Researcher: The nanobody covers a patch of loops, strands and helix on a HicA family addiction module toxin from Bacteria candidate phyla.

The target sequence is MPRITPIHWRKLLKVLEMEGAIVVGQTGDHIELKKPGAIRRLVVPRYKNIPVFIIENNLKTAGISRQRYFELLRKV

The starting nanobody is QVQLVESGGGLVQAGGSLRLSCAASGYIDSIFLMGWFRQAPGKEREGVAAMIGGGTIFLYADSVKGRFTISRDKGKNTVYLQMDSLKPEDTATYYCAAFSGTKKGESKDHWGQGTQVTVSS

Here is the predicted structure of the unmutated complex.
């Protein structure tokens, strides 16, 4: 399985939306999403190279496996 | 121009605690994320903890959840990392980082020079 690497915030946003997350708020520095079944809101910072641990925290909260993440990433 | 200076590193026995400080100076408008990263010899740099939204949202790597706490001084440009229950695998150079954007939507990252944390058995 390939390593998770930094990606642009728009790609992470699309991955989360494809998995049922809905934007519920945004500011100039981040976007908040809600996904049914998630214990807390998801957070996407607005910059071109999202650090890996932020990607991993979003995937865990959203219940998205590494395998599913890479499947979705090919579609964005 | 943003300058970041880390302090508080050192040698500590396993199970001990350290508190890292990151003093930010210069123009810091439009910073989206401030956080701590670490790099052990022969390993890739990894994110440890971050705060977003001016200190309202906190994120942690799984390896440090429940042991490390990121915080900031109210009204000051200083960010802290409280490290409790330290393990030898936490041994690394710890870097403070600030991520900012421009009005054109481009991102810019700022890094300190790092402070060494060594955890002995």
């Amino acid at each position: 399985m390939p390593r998770i690497t930094p990606i642009h915030w728009r790609k992470l946003l699309k991955v989360l939306e494809m998995e049922g997350a809905i934007v519920v708020g945004q500011t100039g520095d981040h976007i908040e999403l809600k996904k049914p079944g998630a214990i807390r809101r998801l957070v996407v910072p607005r910059y071109k190279n999202i650090p890996v641990f932020i990607i991993e925290n979003n995937l865990k909260t959203a219940g998205i496996s590494r395998q599913r993440y890479f499947e979705l990433l090919r579609k964005v | 121009q943003v300058q970041l200076v880390e302090s508080g590193g050192g040698l500590v026995q396993a199970g001990g605690s350290l508190r890292l400080s990151c003093a930010a100076s210069g123009y810091i408008d439009s910073i989206f994320l401030m956080g701590w990263f670490r790099q052990a010899p022969g390993k890739e740099r990894e994110g440890v903890a971050a705060m977003i939204g001016g200190g309202t949202i906190f994120l942690y790597a799984d390896s440090v959840k429940g042991r490390f706490t990121i915080s900031r001084d109210k009204g000051k440009n200083t960010v802290y990392l409280q490290m409790d229950s330290l393990k030898p695998e936490d041994t690394a150079t710890y870097y403070c980082a600030a991520f900012s954007g421009t009005k054109k939507g481009e991102s810019k990252d700022h890094w300190g020079q790092g402070t060494q944390v060594t955890v002995s058995s």

What holds them together?

Modeller: Numbering each chain sequentially, the binder's CDR2 and framework lie against the target's H30, V43, P51, F53 and I54, while CDR1 and CDR3 meet the loops around D29 and Y47. The structures, and whether binding goes up or down, come from computation and have not been checked by experiment. Each variant is compared with the best design so far, the reference.

Researcher: In CDR2, I52 and I57 both rest on the target's H30 and V43. What do I52P and I57T do?

Modeller: The variant scores below the reference, with no reliable pose. Both substitutions trim nonpolar surface, and proline may also distort the loop.

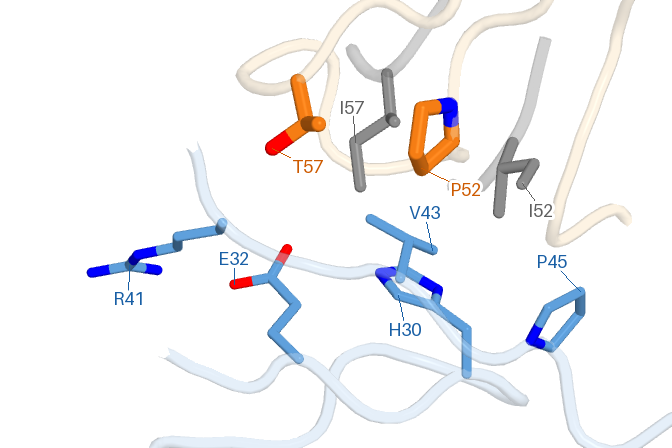
I52P and I57T near target H30 and V43, with old side chains gray, new ones orange and target residues blue. These views use one predicted model apiece and draw its polar contacts as dashes; some don't hold up in repeat predictions, and the text doesn't count them.

Researcher: What about I52H with G53K, where the glycine grazes the target's D29?

Modeller: This pair underperforms in silico and cannot be placed with confidence. Lysine might seem to suit an aspartate, but no contacts are available to test that.

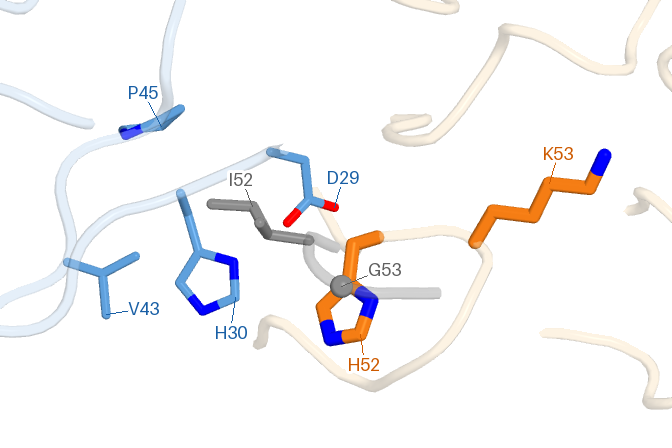
I52H and G53K, overlaid on the reference pose near target D29 and H30.

Researcher: Neither S100 nor D109 in CDR3 touches the target steadily. What happens with S100V and D109L?

Modeller: The variant scores far above the reference and replaces it. V100 still has no steady partner, but L109 lies against the target's Y47. The pose shifts, moving binder F32 off Y47 and onto H30 and P45. Covering an aromatic ring with leucine plausibly helps, though valine may contribute by shaping the loop.

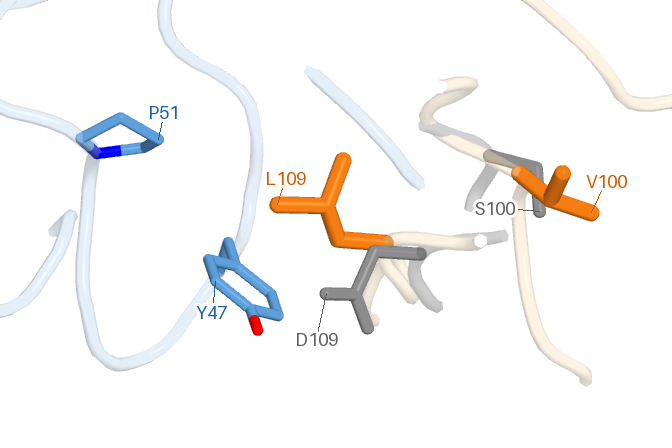
S100V and D109L near target Y47 and P51, with the old binder overlaid on the new pose.

Researcher: F32 in CDR1 now contacts the target's D29, H30 and P45, and I57 its R40. How do F32W and I57N fare?

Modeller: They score about level with the reference, which stays. W32 keeps those partners and adds V43, while N57 only brushes the target. Either both are tolerated or a gain offsets a loss.

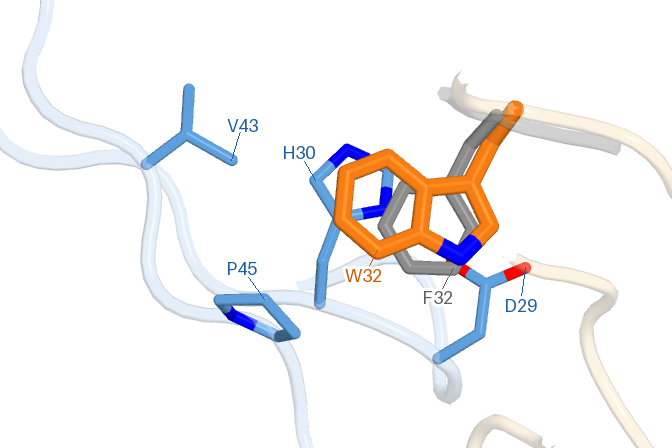
F32W beside target D29, H30, V43 and P45.

Researcher: E106 shares a backbone hydrogen bond with the target's G28, and L109 covers Y47. What of E106Y and L109P?

Modeller: They are predicted to weaken binding. P109 still meets Y47, but Y106 loses the hydrogen bond and hardly reaches K48. Binder F99 also leaves P45 and I54, suggesting that CDR3 is displaced.

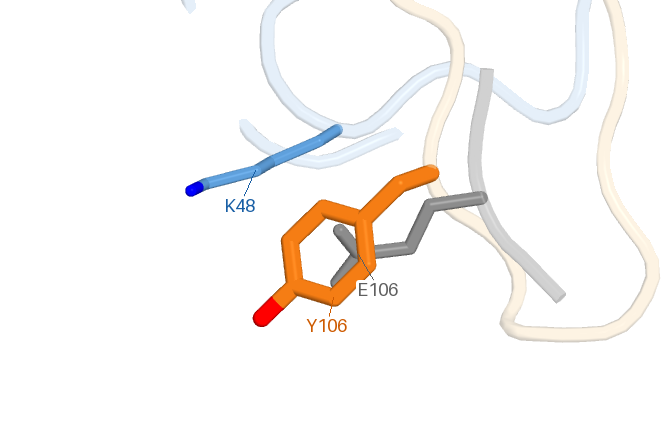
E106Y near target K48, with the old binder overlaid on the new pose.

Researcher: Take L59I with L109E. L59 lies on the target's F53 and N57, and L109 on Y47.

Modeller: That outperforms the reference in silico, and both substitutions carry forward. I59 adds the target's I54, while E109 has no steady contact. The pose shifts, bringing binder F32 onto Y47 and P51. A better fit against the helix may outweigh the lost leucine contact, so a nonpolar residue at 109 appears dispensable here.

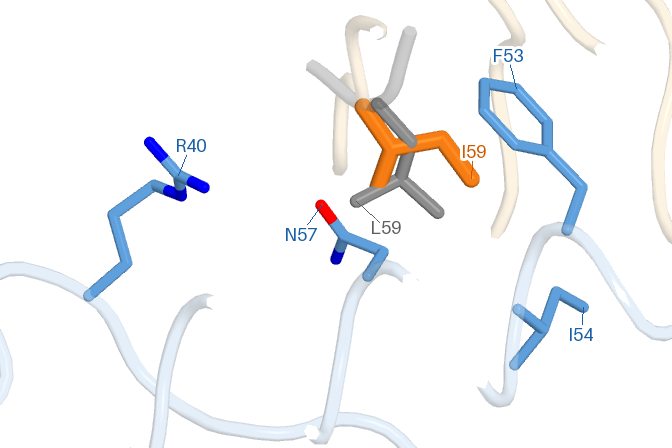
L59I beside target F53, I54 and N57.

Researcher: Here F32 touches the target's P45, Y47 and P51, and I52 its V43 and I54. And with F32V and I52K?

Modeller: The score falls far below the reference, and no dependable pose emerges. Shrinking one side chain and putting a charge among nonpolar neighbours could each be costly.

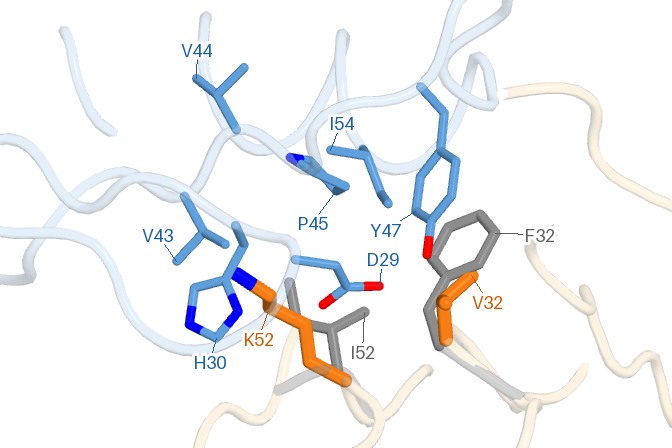
F32V and I52K, overlaid on the reference pose near target V43, P45, Y47 and I54.

Researcher: G101 only skims the target's Y47, and E109 has no steady partner. What do G101R and E109I give?

Modeller: Binding is predicted to strengthen, making this the reference. In a shifted pose, R101 forms a salt bridge with the target's D29 and a hydrogen bond to the R46 backbone, while I109 covers Y47. Arginine's long, charged side chain can serve both partners, but the two substitutions' shares cannot be separated.

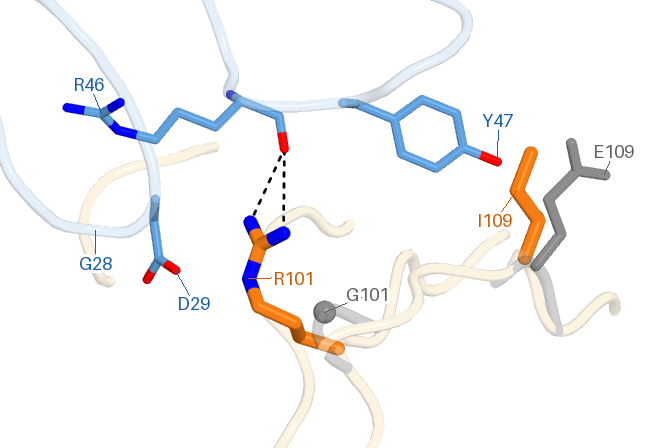
G101R and E109I near target D29, R46 and Y47, with the old binder overlaid on the new pose.

Researcher: F99 sits against the target's Y47 and P51, and R101 holds D29 and R46. What about F99Y with R101P?

Modeller: The variant underperforms by a wide margin in silico, and its placement is uncertain. Proline cannot make arginine's bonds, and tyrosine's hydroxyl may fit poorly.

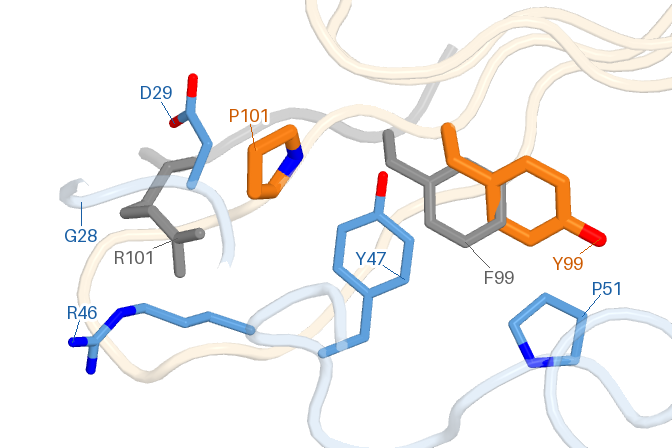
F99Y and R101P near target D29, R46, Y47 and P51.

Researcher: And F99E with I109T, both replacing residues that lie on the target's Y47?

Modeller: They score far below the reference. Both new side chains hydrogen-bond to Y47, but position 99 loses P51, and R101 loses its bond to R46. Polar bonds seem a poor exchange for nonpolar cover here.

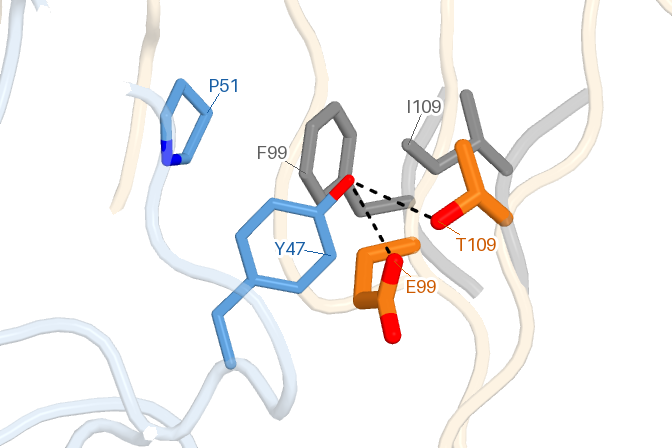
F99E and I109T beside target Y47 and P51.

Researcher: I52 now contacts the target's H30 and P45, while K108 grazes Y47. How do I52E and K108S compare?

Modeller: Predicted binding weakens sharply. E52 keeps H30 but loses P45, and S108 remains peripheral. The likelier cause is a carboxylate, which is costly to strip of water, in a largely nonpolar spot.

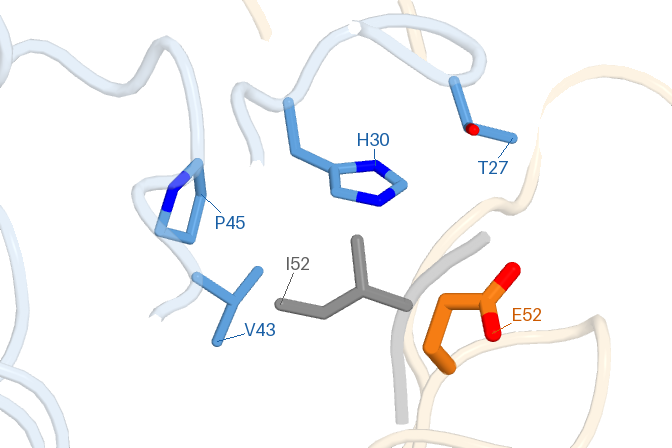
I52E near target H30, V43 and P45.

Researcher: A50 touches the target's F53, and I57 its H30 and V43. What follows from A50N and I57L?

Modeller: The variant scores far below the reference, without a trustworthy pose. Asparagine may be too large or polar beside F53, though leucine's different branching could matter too.

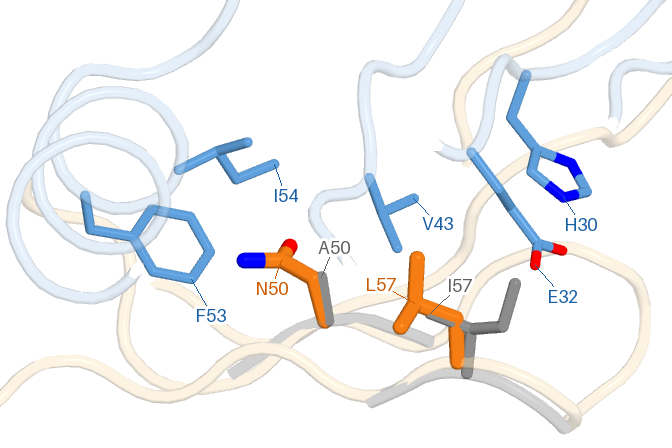
A50N and I57L, overlaid on the reference pose near target H30, V43 and F53.

Researcher: Consider A50Y and F99R, replacing the residues on the target's F53 and on its Y47 and P51.

Modeller: In silico they underperform badly, and the complex is not reliably modelled. Tyrosine may crowd F53, while arginine brings charge to a nonpolar contact.

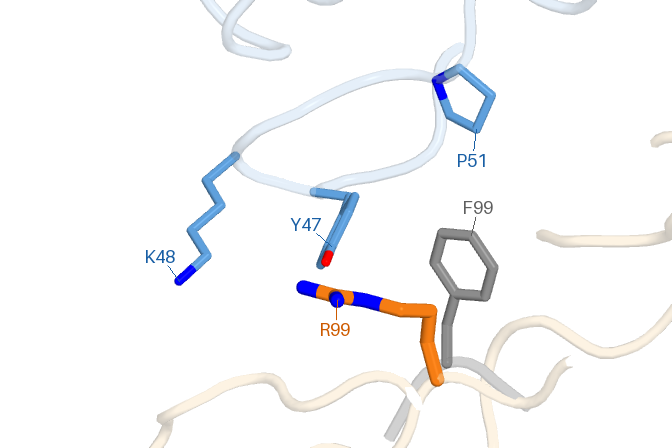
F99R, overlaid on the reference pose near target Y47, K48 and P51.

Researcher: F32 now rests on the target's D29 and Y47, and I109 on Y47. What do F32L and I109V do?

Modeller: They score below the reference. Both keep their partners, but R101 loses its salt bridge to D29. Smaller side chains may support that arrangement less well.

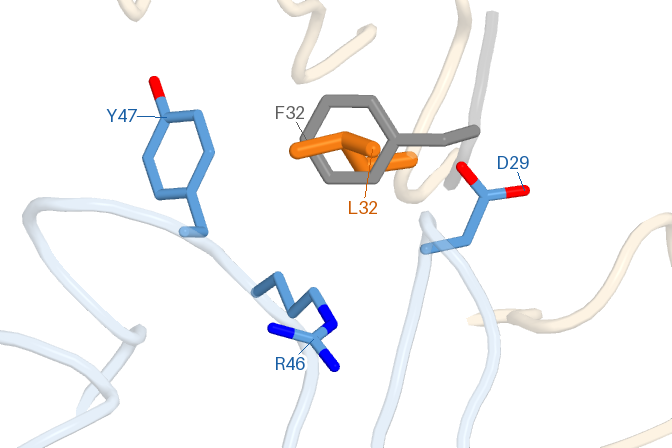
F32L beside target D29, R46 and Y47.

Researcher: What about F99G and S107A? Both old residues touch the target's Y47, and F99 also touches P51.

Modeller: A large weakening of binding is predicted. A107 stays on Y47, but G99 scarcely reaches it, and R101's bond to R46 disappears. Removing the ring probably leaves a gap.

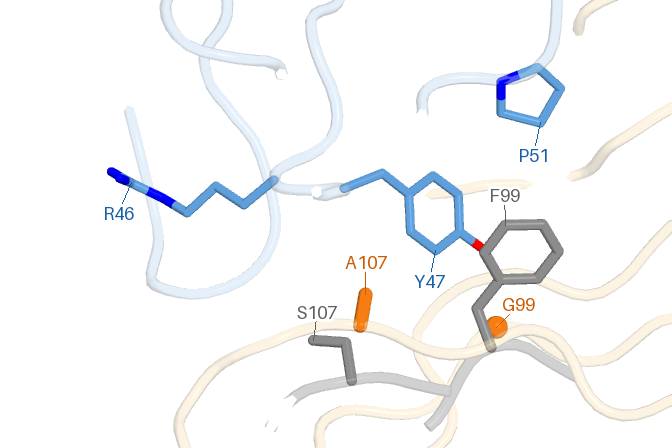
F99G and S107A near target R46, Y47 and P51.

Researcher: I52 meets the target's H30 and P45, and I57 its H30 and V43. How do I52H and I57Y fare?

Modeller: Their score is far below the reference. The pose shifts, with H52 only brushing H30 and E32, and Y57 keeping just V43. Flat rings may not fit where the isoleucines sit.

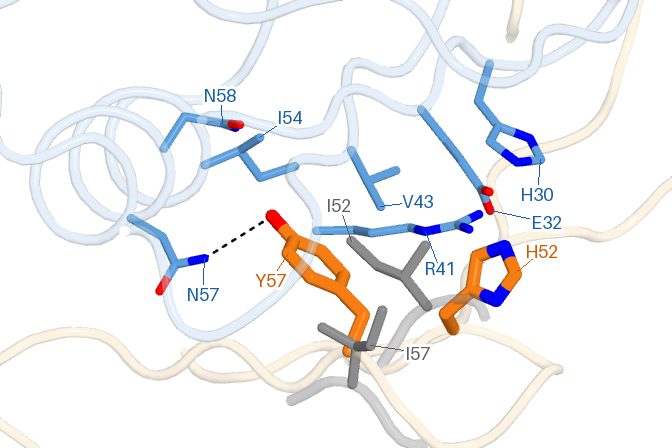
I52H and I57Y near target H30, E32 and V43, with the old binder overlaid on the new pose.

Researcher: In CDR1, F32 covers the target's D29 and Y47, and L33 its P45. What of F32T and L33Y?

Modeller: The pair underperforms heavily in silico. Y33 touches D29, P45 and Y47 and hydrogen-bonds to the backbone of D29 and H30. However, T32 loses Y47 and R101 lets go of R46, which apparently outweighs those gains.

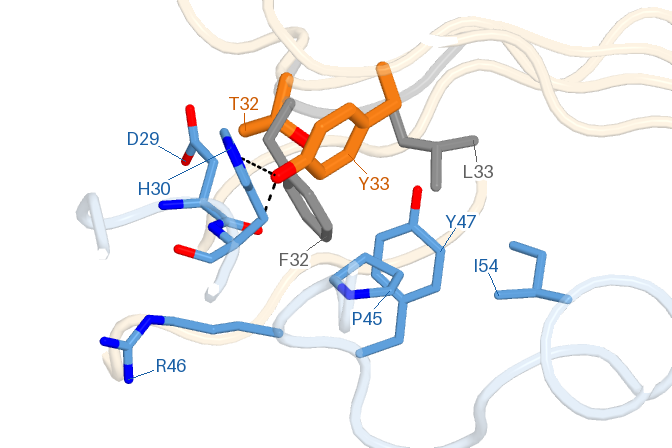
F32T and L33Y near target D29, H30, P45 and Y47.

Researcher: And F32Q with I52L, replacing the residues on the target's D29 and Y47 and on its H30 and P45?

Modeller: This scores far below the reference. Q32 hydrogen-bonds to D29 but leaves Y47, and L52 keeps only P45. Binder L33, R101 and I109 lose contacts too, suggesting that the surrounding interface loosens.

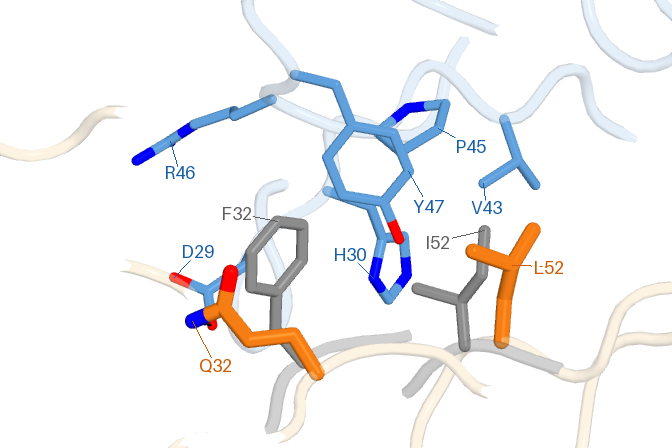
F32Q and I52L near target D29, H30, P45 and Y47.

Researcher: Which design is best overall?

Modeller: The one carrying L59I, S100V, G101R and D109I. It scores far above the start, with a confidently predicted interface.

Its sequence is QVQLVESGGGLVQAGGSLRLSCAASGYIDSIFLMGWFRQAPGKEREGVAAMIGGGTIFIYADSVKGRFTISRDKGKNTVYLQMDSLKPEDTATYYCAAFVRTKKGESKIHWGQGTQVTVSS

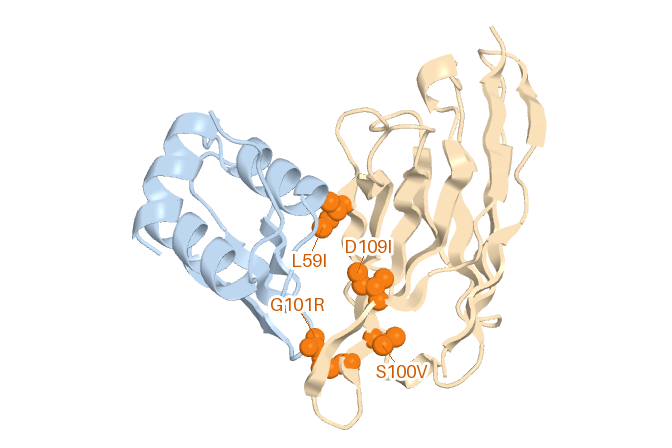
The final complex, with the target pale blue, the binder pale orange and side chains that differ from the start as orange spheres.

Researcher: What does this target want from a binder?

Modeller: The predictions favor nonpolar cover with well-placed charges. Around the target's Y47, they favor phenylalanine at binder position 99 and a large aromatic at 32, with isoleucine at 109 as a less essential addition. Binder L33, I52 and I57 cover the target's H30, V43 and P45, with position 52 appearing especially selective. The target's F53 takes F37, a small A50 and a branched I59. Binder R101 pairs with the target's D29 and R46 backbone, and binder D62 with K60.

The predictions argue against charged or polar replacements at 52 and 99, shrinking 32, enlarging 50, and trading nonpolar contact for hydrogen bonds. Because every variant pairs two substitutions, these preferences for single positions remain inferences.